# Side-chain recognition between a nanobody and a CPCC domain protein

The target was a cysteine-rich CPCC domain-containing protein from Pseudomonadaceae, or possibly one domain of it: MLYTCPCCGHFSFADAPGSYEICPICFWEDDLLQLCFPDARGGANAVSLIEAQVNFVQWGACERRFRDQVRPPTIEDEKDERWFALWQRRADYPSLEEDHGGPLVAGEEACYWLRPTPGGR

The starting binder was a nanobody (VHH): QVQLVESGGGLVQAGGSLRLSCAASGSISSIDAMGWYRQAPGKQRDFLAVIFSDGYTNYADSVKGRFTISRDNAKNTAYLQMNSLKVEDTAVYYCAAALDIGDPLSYWGQGTQVTVSS

Modelled complex:
């Protein structure tokens, strides 16, 4: 079973969130902290998850400097239909600046696209 | 398939303004993202601005405050308003588009020349 890369939305990770695998499509490194706090910079990835998602649209990689180290998705790279880009929903998400401690949420609860939306499904 | 055609390029004096248009056509149900890039001679193609179907925008720092991207979804057209132009803005300007949410900009126009004279 493959897991969704939070940056590009494709099923590209072999292990659950926090694996530190690098997505071959967008070069995002699977850092649980940056998944739990999408505005956090300076984890395994220099840019935040939110920035990385926009960068992927703009450059085809999570950062411009990696655009020659990735490959475009193919028909064989299934995209997770549940995934959405964070700029689309403008949903509230935890900010690292407001949360200074405690253990990180693990597993499916770390995946913002699997959580119920406020006021609905 | 999607075809992009830029227009509105030309010669302008430094400090002037110019508005570029990019019209998308073909078999399109929707376009999620439209963006503008430029390439000066001897340099790499560089990002300027992107606009998404929900109105979210992002700009390169070098043009923030001077350039404004907008779109008319009914016409499948994006615009780049360029104010306070400088000689260093001289380049070929390219439009790009992506159909699906979160996809990289992958459809490209032919480019339009903008030349800023001092």
């Amino acid at each position: 079973m493959l897991y969704t890369c939070p940056c590009c939305g494709h099923f590209s990770f072999a292990d659950a969130p926090g694996s530190y695998e690098i997505c071959p499509i967008c070069f995002w490194e699977d850092d649980l902290l940056q998944l739990c706090f999408p505005d956090a910079r300076g984890g395994a990835n220099a840019v935040s998850l939110i920035e990385a998602q926009v960068n992927f649209v703009q450059w085809g990689a999570c950062e411009r400097r990696f655009r020659d180290q990735v490959r475009p998705p193919t028909i064989e790279d299934e995209k997770d239909e549940r995934w959405f880009a964070l700029w689309q929903r403008r949903a509230d998400y935890p900010s690292l600046e407001e949360d200074h401690g405690g253990p990180l949420v693990a597993g499916e609860e770390a995946c913002y696209w699997l959580r119920p939306t406020p006021g609905g499904r | 398939q999607v075809q992009l055609v830029e227009s509105g390029g030309g010669l302008v004096q430094a400090g002037g303004s110019l508005r570029l248009s990019c019209a998308a056509s073909g078999s399109i149900s929707s376009i999620d993202a439209m963006g503008w890039y430029r390439q000066a001679p001897g340099k790499q193609r560089d990002f300027l601005a992107v606009i998404f179907s929900d109105g979210y925008t992002n700009y390169a720092d070098s043009v923030k405050g001077r350039f404004t991207i907008s779109r008319d979804n009914a016409k499948n057209t994006a615009y780049l308003q360029m104010n306070s132009l400088k000689v260093e803005d001289t380049a070929v300007y390219y439009c790009a588009a992506a159909l699906d949410i979160g996809d990289p900009l992958s459809y490209w126009g032919q480019g339009t020349q903008v030349t800023v004279s001092s």

Residues are numbered sequentially along each chain, without an antibody numbering scheme. The site centred on a target helix bearing Val54, Phe56, Val57, Gln58 and Trp59, which met the nanobody's framework and two of its binding loops, CDR2 and CDR3. Beyond that helix, the framework reached the target's Arg64 and Arg67, CDR2 its Trp87, and CDR3 its Lys79 and Gln88. All structures and binding effects described here were predicted by a model, and experiments might show otherwise.

## 1. P104V

The first mutant placed valine at the binder's Pro104, a CDR3 residue that rested against target Phe56 and Gly60. The substitution was predicted to be tolerated, with no clear gain, so the starting design was retained. Valine touched the same two residues, suggesting that the proline ring was dispensable.

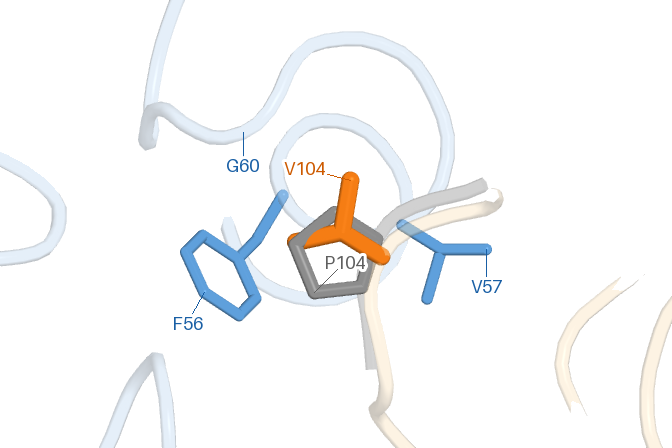
P104V is shown with the old side chain in gray, the new one in orange, and target Phe56, Val57 and Gly60 in blue. These views use one predicted model apiece and draw its polar contacts as dashes; the text goes by what most predictions agree on, which may be fewer bonds.

## 2. P104K

The same proline, lying on target Phe56 and Gly60, was next changed to lysine. This was predicted to be advantageous, and the mutant became the best design so far. Lysine kept the Gly60 contact and exchanged Phe56 for target Trp59. Its flexible hydrocarbon stem may have lain along the indole ring while leaving the charged tip in water.

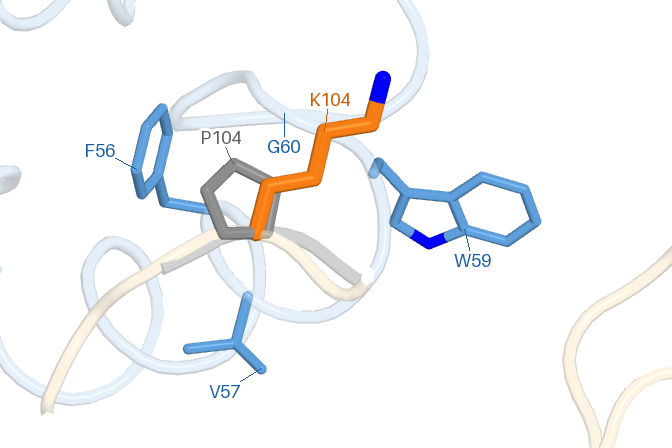
P104K is shown beside target Phe56, Val57, Trp59 and Gly60.

## 3. D103E

The binder's Asp103, which formed a salt bridge from CDR3 to target Lys79, was lengthened to glutamate. The change was predicted to be advantageous and joined Lys104 in the best design so far. Glutamate preserved the bridge, packed against Lys79 and gained a hydrogen bond to target His10. One extra methylene probably let the carboxylate reach both partners.

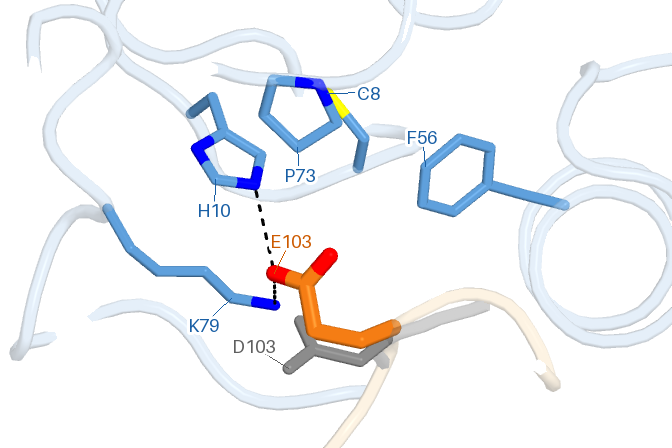
D103E is shown among target Cys8, His10, Phe56, Pro73 and Lys79.

## 4. K104A

Alanine replaced the binder's Lys104, which lay against target Trp59 and Gly60. The substitution was predicted to be damaging, and lysine stayed. Alanine touched only target Phe56, consistent with a need for enough length to reach Trp59.

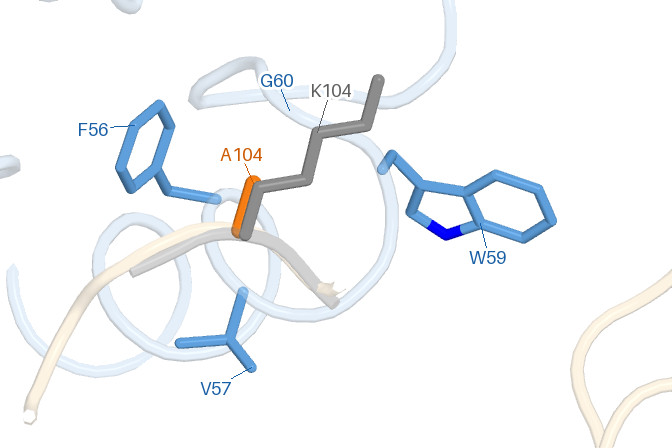
K104A appears with target Phe56, Trp59 and Gly60.

## 5. I101Y

In CDR3, Ile101 hydrogen-bonded through its backbone to target Lys79 and leaned on target Gln88. Tyrosine here was predicted to be severely damaging and was not kept. It preserved the backbone bond, added a bond to the backbone of target Trp83, and packed against target Trp83, Phe84 and Gln88. The binder's Asp54 also gained contact with Gln88. These richer contacts did not explain the loss, although accommodating the large ring may have caused strain.

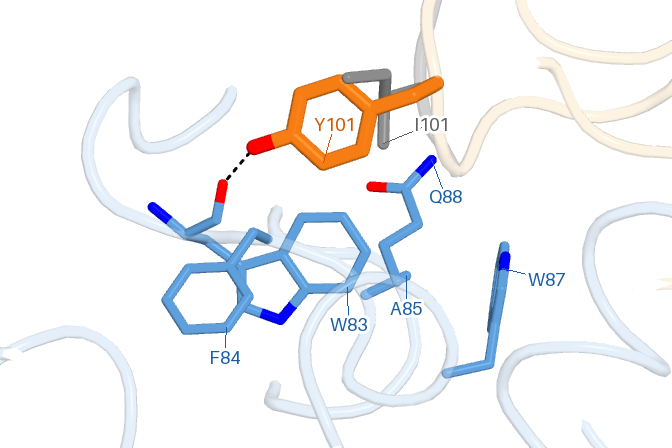
I101Y is shown near target Trp83, Phe84 and Gln88.

## 6. L105S

Serine replaced CDR3's Leu105, which packed against target Val57 and shared a backbone-to-backbone hydrogen bond with it. The predicted effect was severely damaging, and leucine remained. The mutant could not be placed reliably on the target. Although serine has the same backbone groups, their pairing may have depended on nonpolar packing alongside.

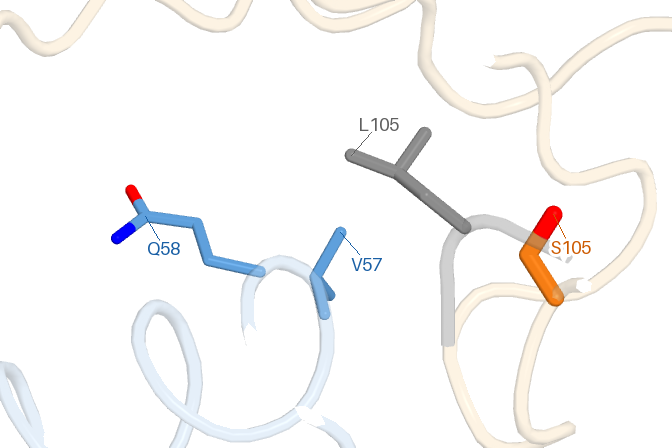
L105S is overlaid on the earlier design's pose beside target Val57 and Gln58.

## 7. D54E

In the best design so far, CDR2's Asp54 formed a salt bridge with target Arg90. Glutamate was predicted to be tolerated, but brought no clear benefit and was not adopted. It gave up the bridge for a hydrogen bond and packing with target Gln88, so one interaction may have roughly offset the other.

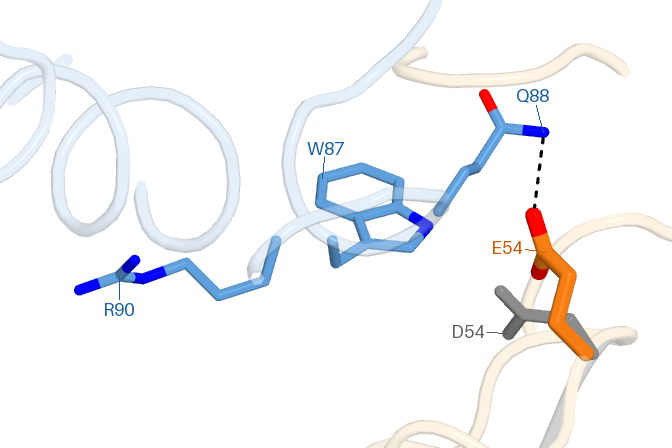
D54E is drawn with target Trp87, Gln88 and Arg90.

## 8. L105K

Lysine took the place of the binder's Leu105, the packing and backbone partner of target Val57. This mutant was predicted to be strongly damaging and was set aside. No dependable bound arrangement emerged. Taken with the serine result, this suggested that length could not replace leucine's branched, nonpolar surface.

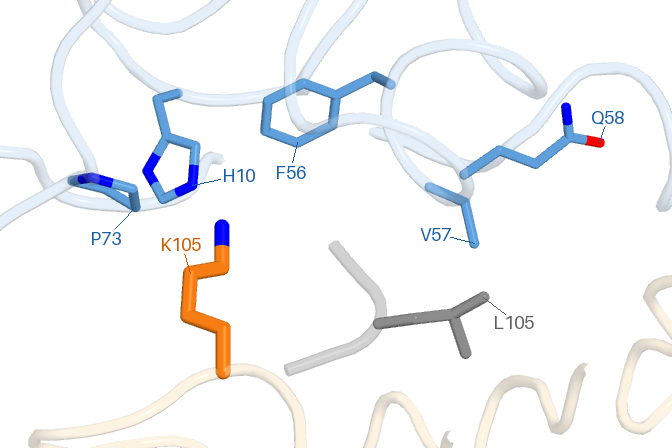
L105K is superimposed on the earlier pose near target His10, Phe56, Val57, Gln58 and Pro73.

## 9. I101Q

The binder's Ile101, with its backbone bond to target Lys79 and contact with target Gln88, became glutamine. The change was predicted to be damaging and was dropped. Glutamine held the backbone bond, touched target Phe84 and bonded to the backbone of target Ala85. However, binder Glu103 lost its hydrogen bond to target His10 and its packing on Lys79, while binder Tyr37 lost contact with target Trp59. These losses may have outweighed the local gains.

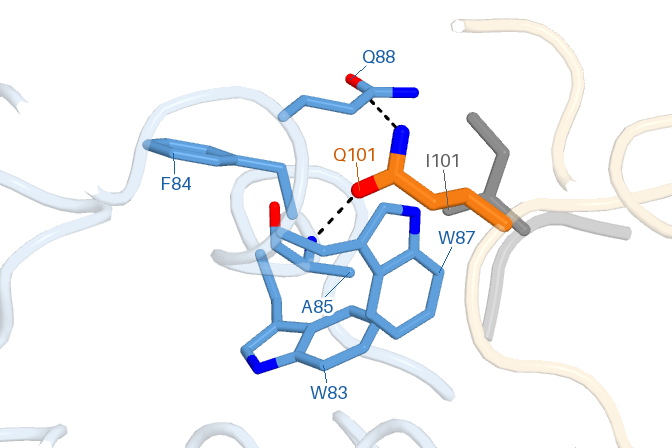
I101Q appears beside target Phe84, Ala85 and Gln88.

## 10. Y56D

Aspartate replaced CDR2's Tyr56, which lay against target Trp87 and Arg90. The substitution was predicted to be severely damaging, so tyrosine stayed. Aspartate only grazed Trp87 and formed no salt bridge with Arg90. A broad ring probably suited the flat indole and guanidinium groups better than a short carboxylate did.

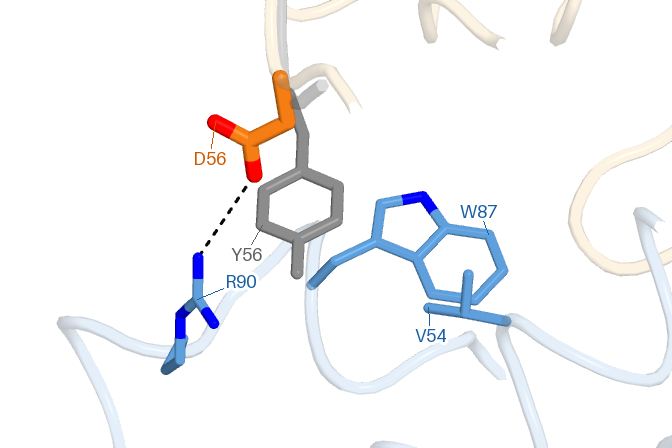
Y56D is shown with target Val54, Trp87 and Arg90.

## 11. I101H

Histidine was tried at the binder's Ile101, which contacted target Lys79 and Gln88. It was predicted to be tolerated, leaving the best design so far unchanged. Histidine kept the backbone bond to Lys79, packed against target Phe84 and Trp87, and bonded to the backbone of target Ala85, while binder Asp54 gained contact with Gln88. Unlike glutamine, it left the contacts of binder Glu103 intact, which may explain the difference between the two.

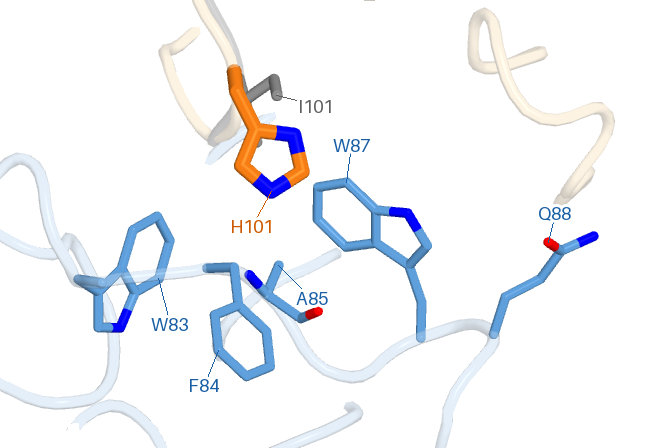
I101H is drawn among target Phe84, Ala85, Trp87 and Gln88.

## 12. E103L

The binder's Glu103, which engaged target His10 and Lys79, was changed to leucine. This was predicted to be highly damaging, and glutamate was retained. The model found no convincing placement for the mutant, plausibly because a hydrocarbon side chain could supply neither the salt bridge nor the hydrogen bond.

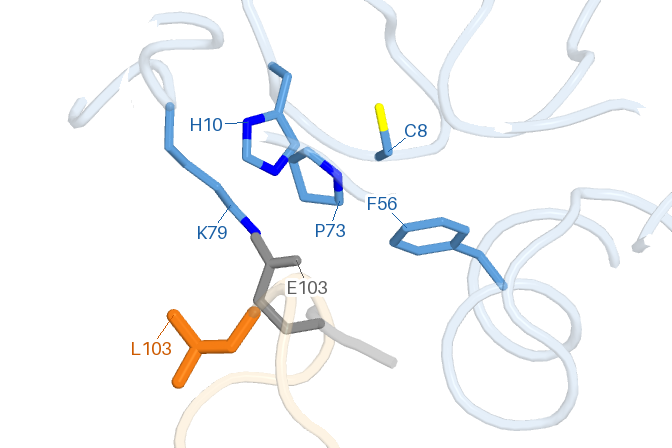
E103L is laid onto the earlier pose near target His10, Pro73 and Lys79.

## 13. K104F

Phenylalanine replaced the binder's Lys104 at its contact with target Trp59 and Gly60. It was predicted to be severely damaging and was not carried forward. The ring touched both residues, along with target Phe56 and Gln58, so the contacts alone did not account for the result. Reaching Trp59 was apparently insufficient, and lysine's flexibility or charge may also have mattered.

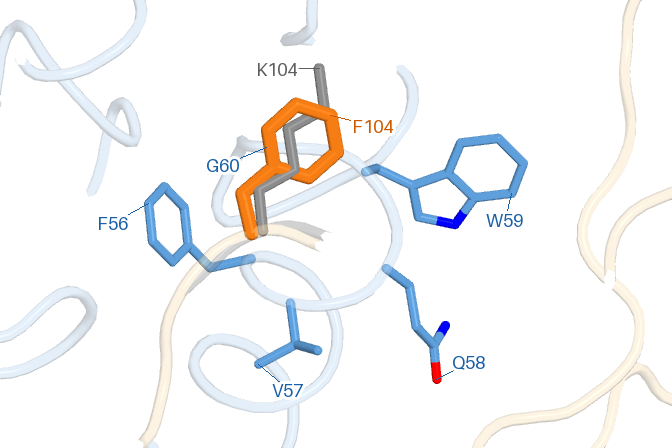
K104F appears against target Phe56, Gln58, Trp59 and Gly60.

## 14. V50Y

CDR2's Val50, which sat against target Gln58, was enlarged to tyrosine. The predicted effect was strongly damaging, and valine stayed. The complex could not be modelled with confidence. Binder Tyr37, Phe47 and Asn58 also gathered around that glutamine, probably leaving little room for another ring.

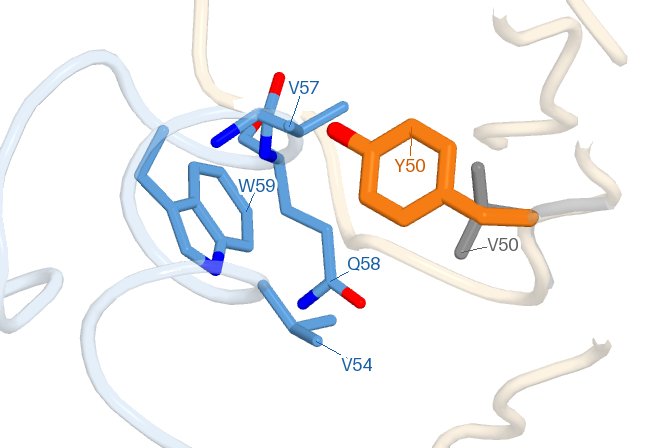
V50Y is overlaid on the earlier pose with target Val54, Val57, Gln58 and Trp59.

## 15. I101V

The binder's Ile101, bonded to target Lys79 and resting on target Gln88, was shortened to valine. This was predicted to be tolerated, though with no clear advantage, and isoleucine remained. Valine kept only the backbone bond, implying that the packing against Gln88 contributed little.

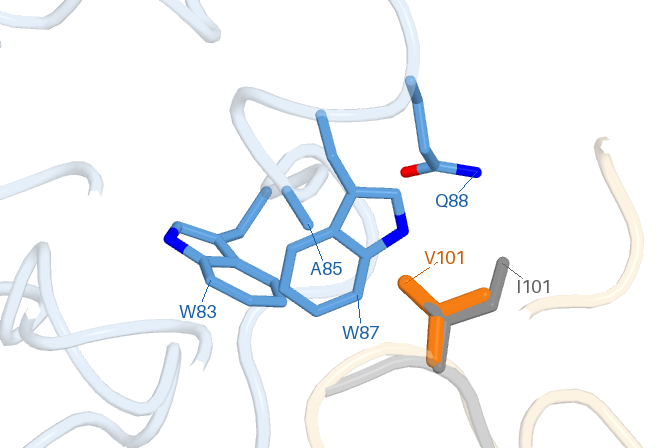
I101V is shown near target Trp83, Ala85, Trp87 and Gln88.

## 16. F52R

Arginine replaced CDR2's Phe52, which spanned target Val57 and Trp87. The substitution was predicted to be severely damaging and was discarded. No trustworthy binding geometry was obtained. Burying a charge between two hydrophobic side chains was probably too costly.

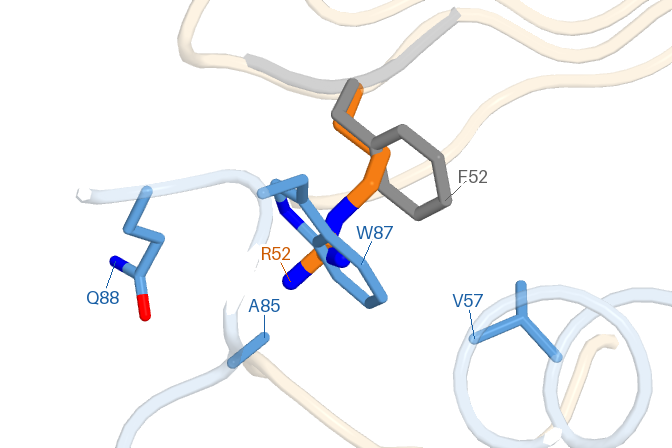
F52R is superimposed on the earlier pose beside target Val57, Ala85, Trp87 and Gln88.

## 17. F52V

The same phenylalanine, between target Val57 and Trp87, was then changed to valine. This too was predicted to be highly damaging, and phenylalanine stayed. Valine reached only Trp87. Elsewhere, binder Asp54 and Tyr56 gained contacts with target Trp87 and Val54, respectively, while binder Tyr37 lost its packing on target Trp59. The position seemed to need the ring's breadth as well as its hydrophobicity.

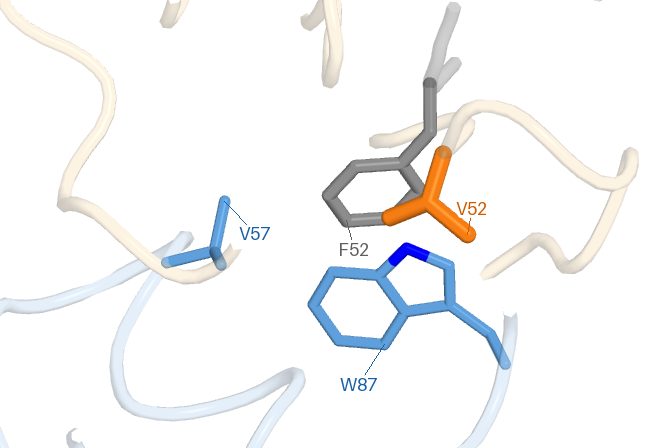
F52V is drawn with target Val57 and Trp87.

## 18. E103K

Lysine reversed the charge of the binder's Glu103, the partner of target His10 and Lys79. The reversal was predicted to be severely damaging and was not kept. The new side chain merely brushed target Val57 and Lys79, and binder Ile101 lost contact with target Gln88. Repulsion between the lysines had probably replaced the salt bridge.

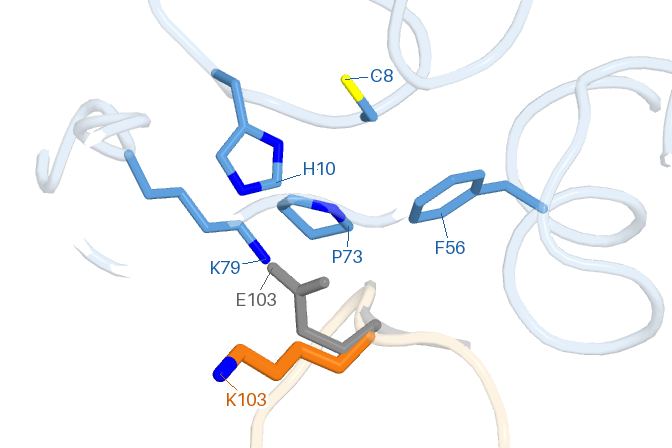
E103K is shown near target His10, Phe56 and Lys79.

## The final design and what the target favored

The best design overall carried D103E and P104K. It was predicted to improve on the starting nanobody, and its interface was modelled with confidence.

Final sequence: QVQLVESGGGLVQAGGSLRLSCAASGSISSIDAMGWYRQAPGKQRDFLAVIFSDGYTNYADSVKGRFTISRDNAKNTAYLQMNSLKVEDTAVYYCAAALDIGEKLSYWGQGTQVTVSS

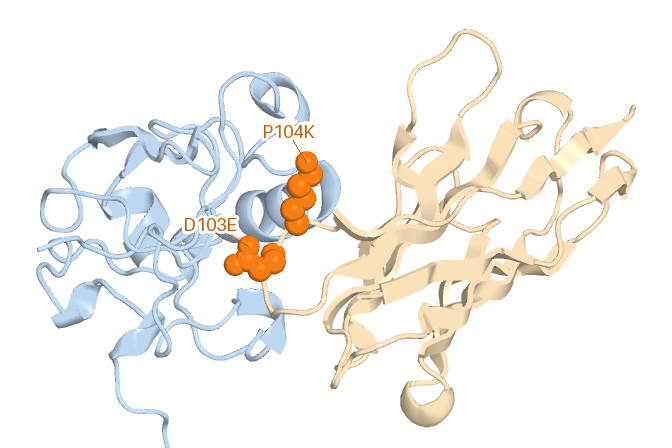
The whole final complex is shown with the target in pale blue, the binder in pale orange, and the D103E and P104K side chains as orange spheres.

The predictions favored a closely fitted core around target Val57, Gln58 and Trp87. In the binder, that meant a compact valine at 50, aromatic rings at 52 and 56, and a nonpolar leucine at 105. Framework contacts, including the salt bridge from binder Asp46 to target Arg64, were present in the final design but were never tested by substitution.

The predicted gains came from CDR3, with an acid at 103 long enough to engage target His10 and Lys79, and a flexible lysine at 104 lying against target Trp59. Binder position 54 accepted either acid, and 101 accepted isoleucine, valine or histidine, though not glutamine or tyrosine.

The predictions argued against shrinking or charging binder positions 52, 56 and 105, removing the negative charge at 103, and placing alanine at 104 or a bulky ring at 50 or 104. Added contacts alone were a poor guide, since the modelled interface appeared to depend more on matching each side chain's size and chemistry to its neighbours.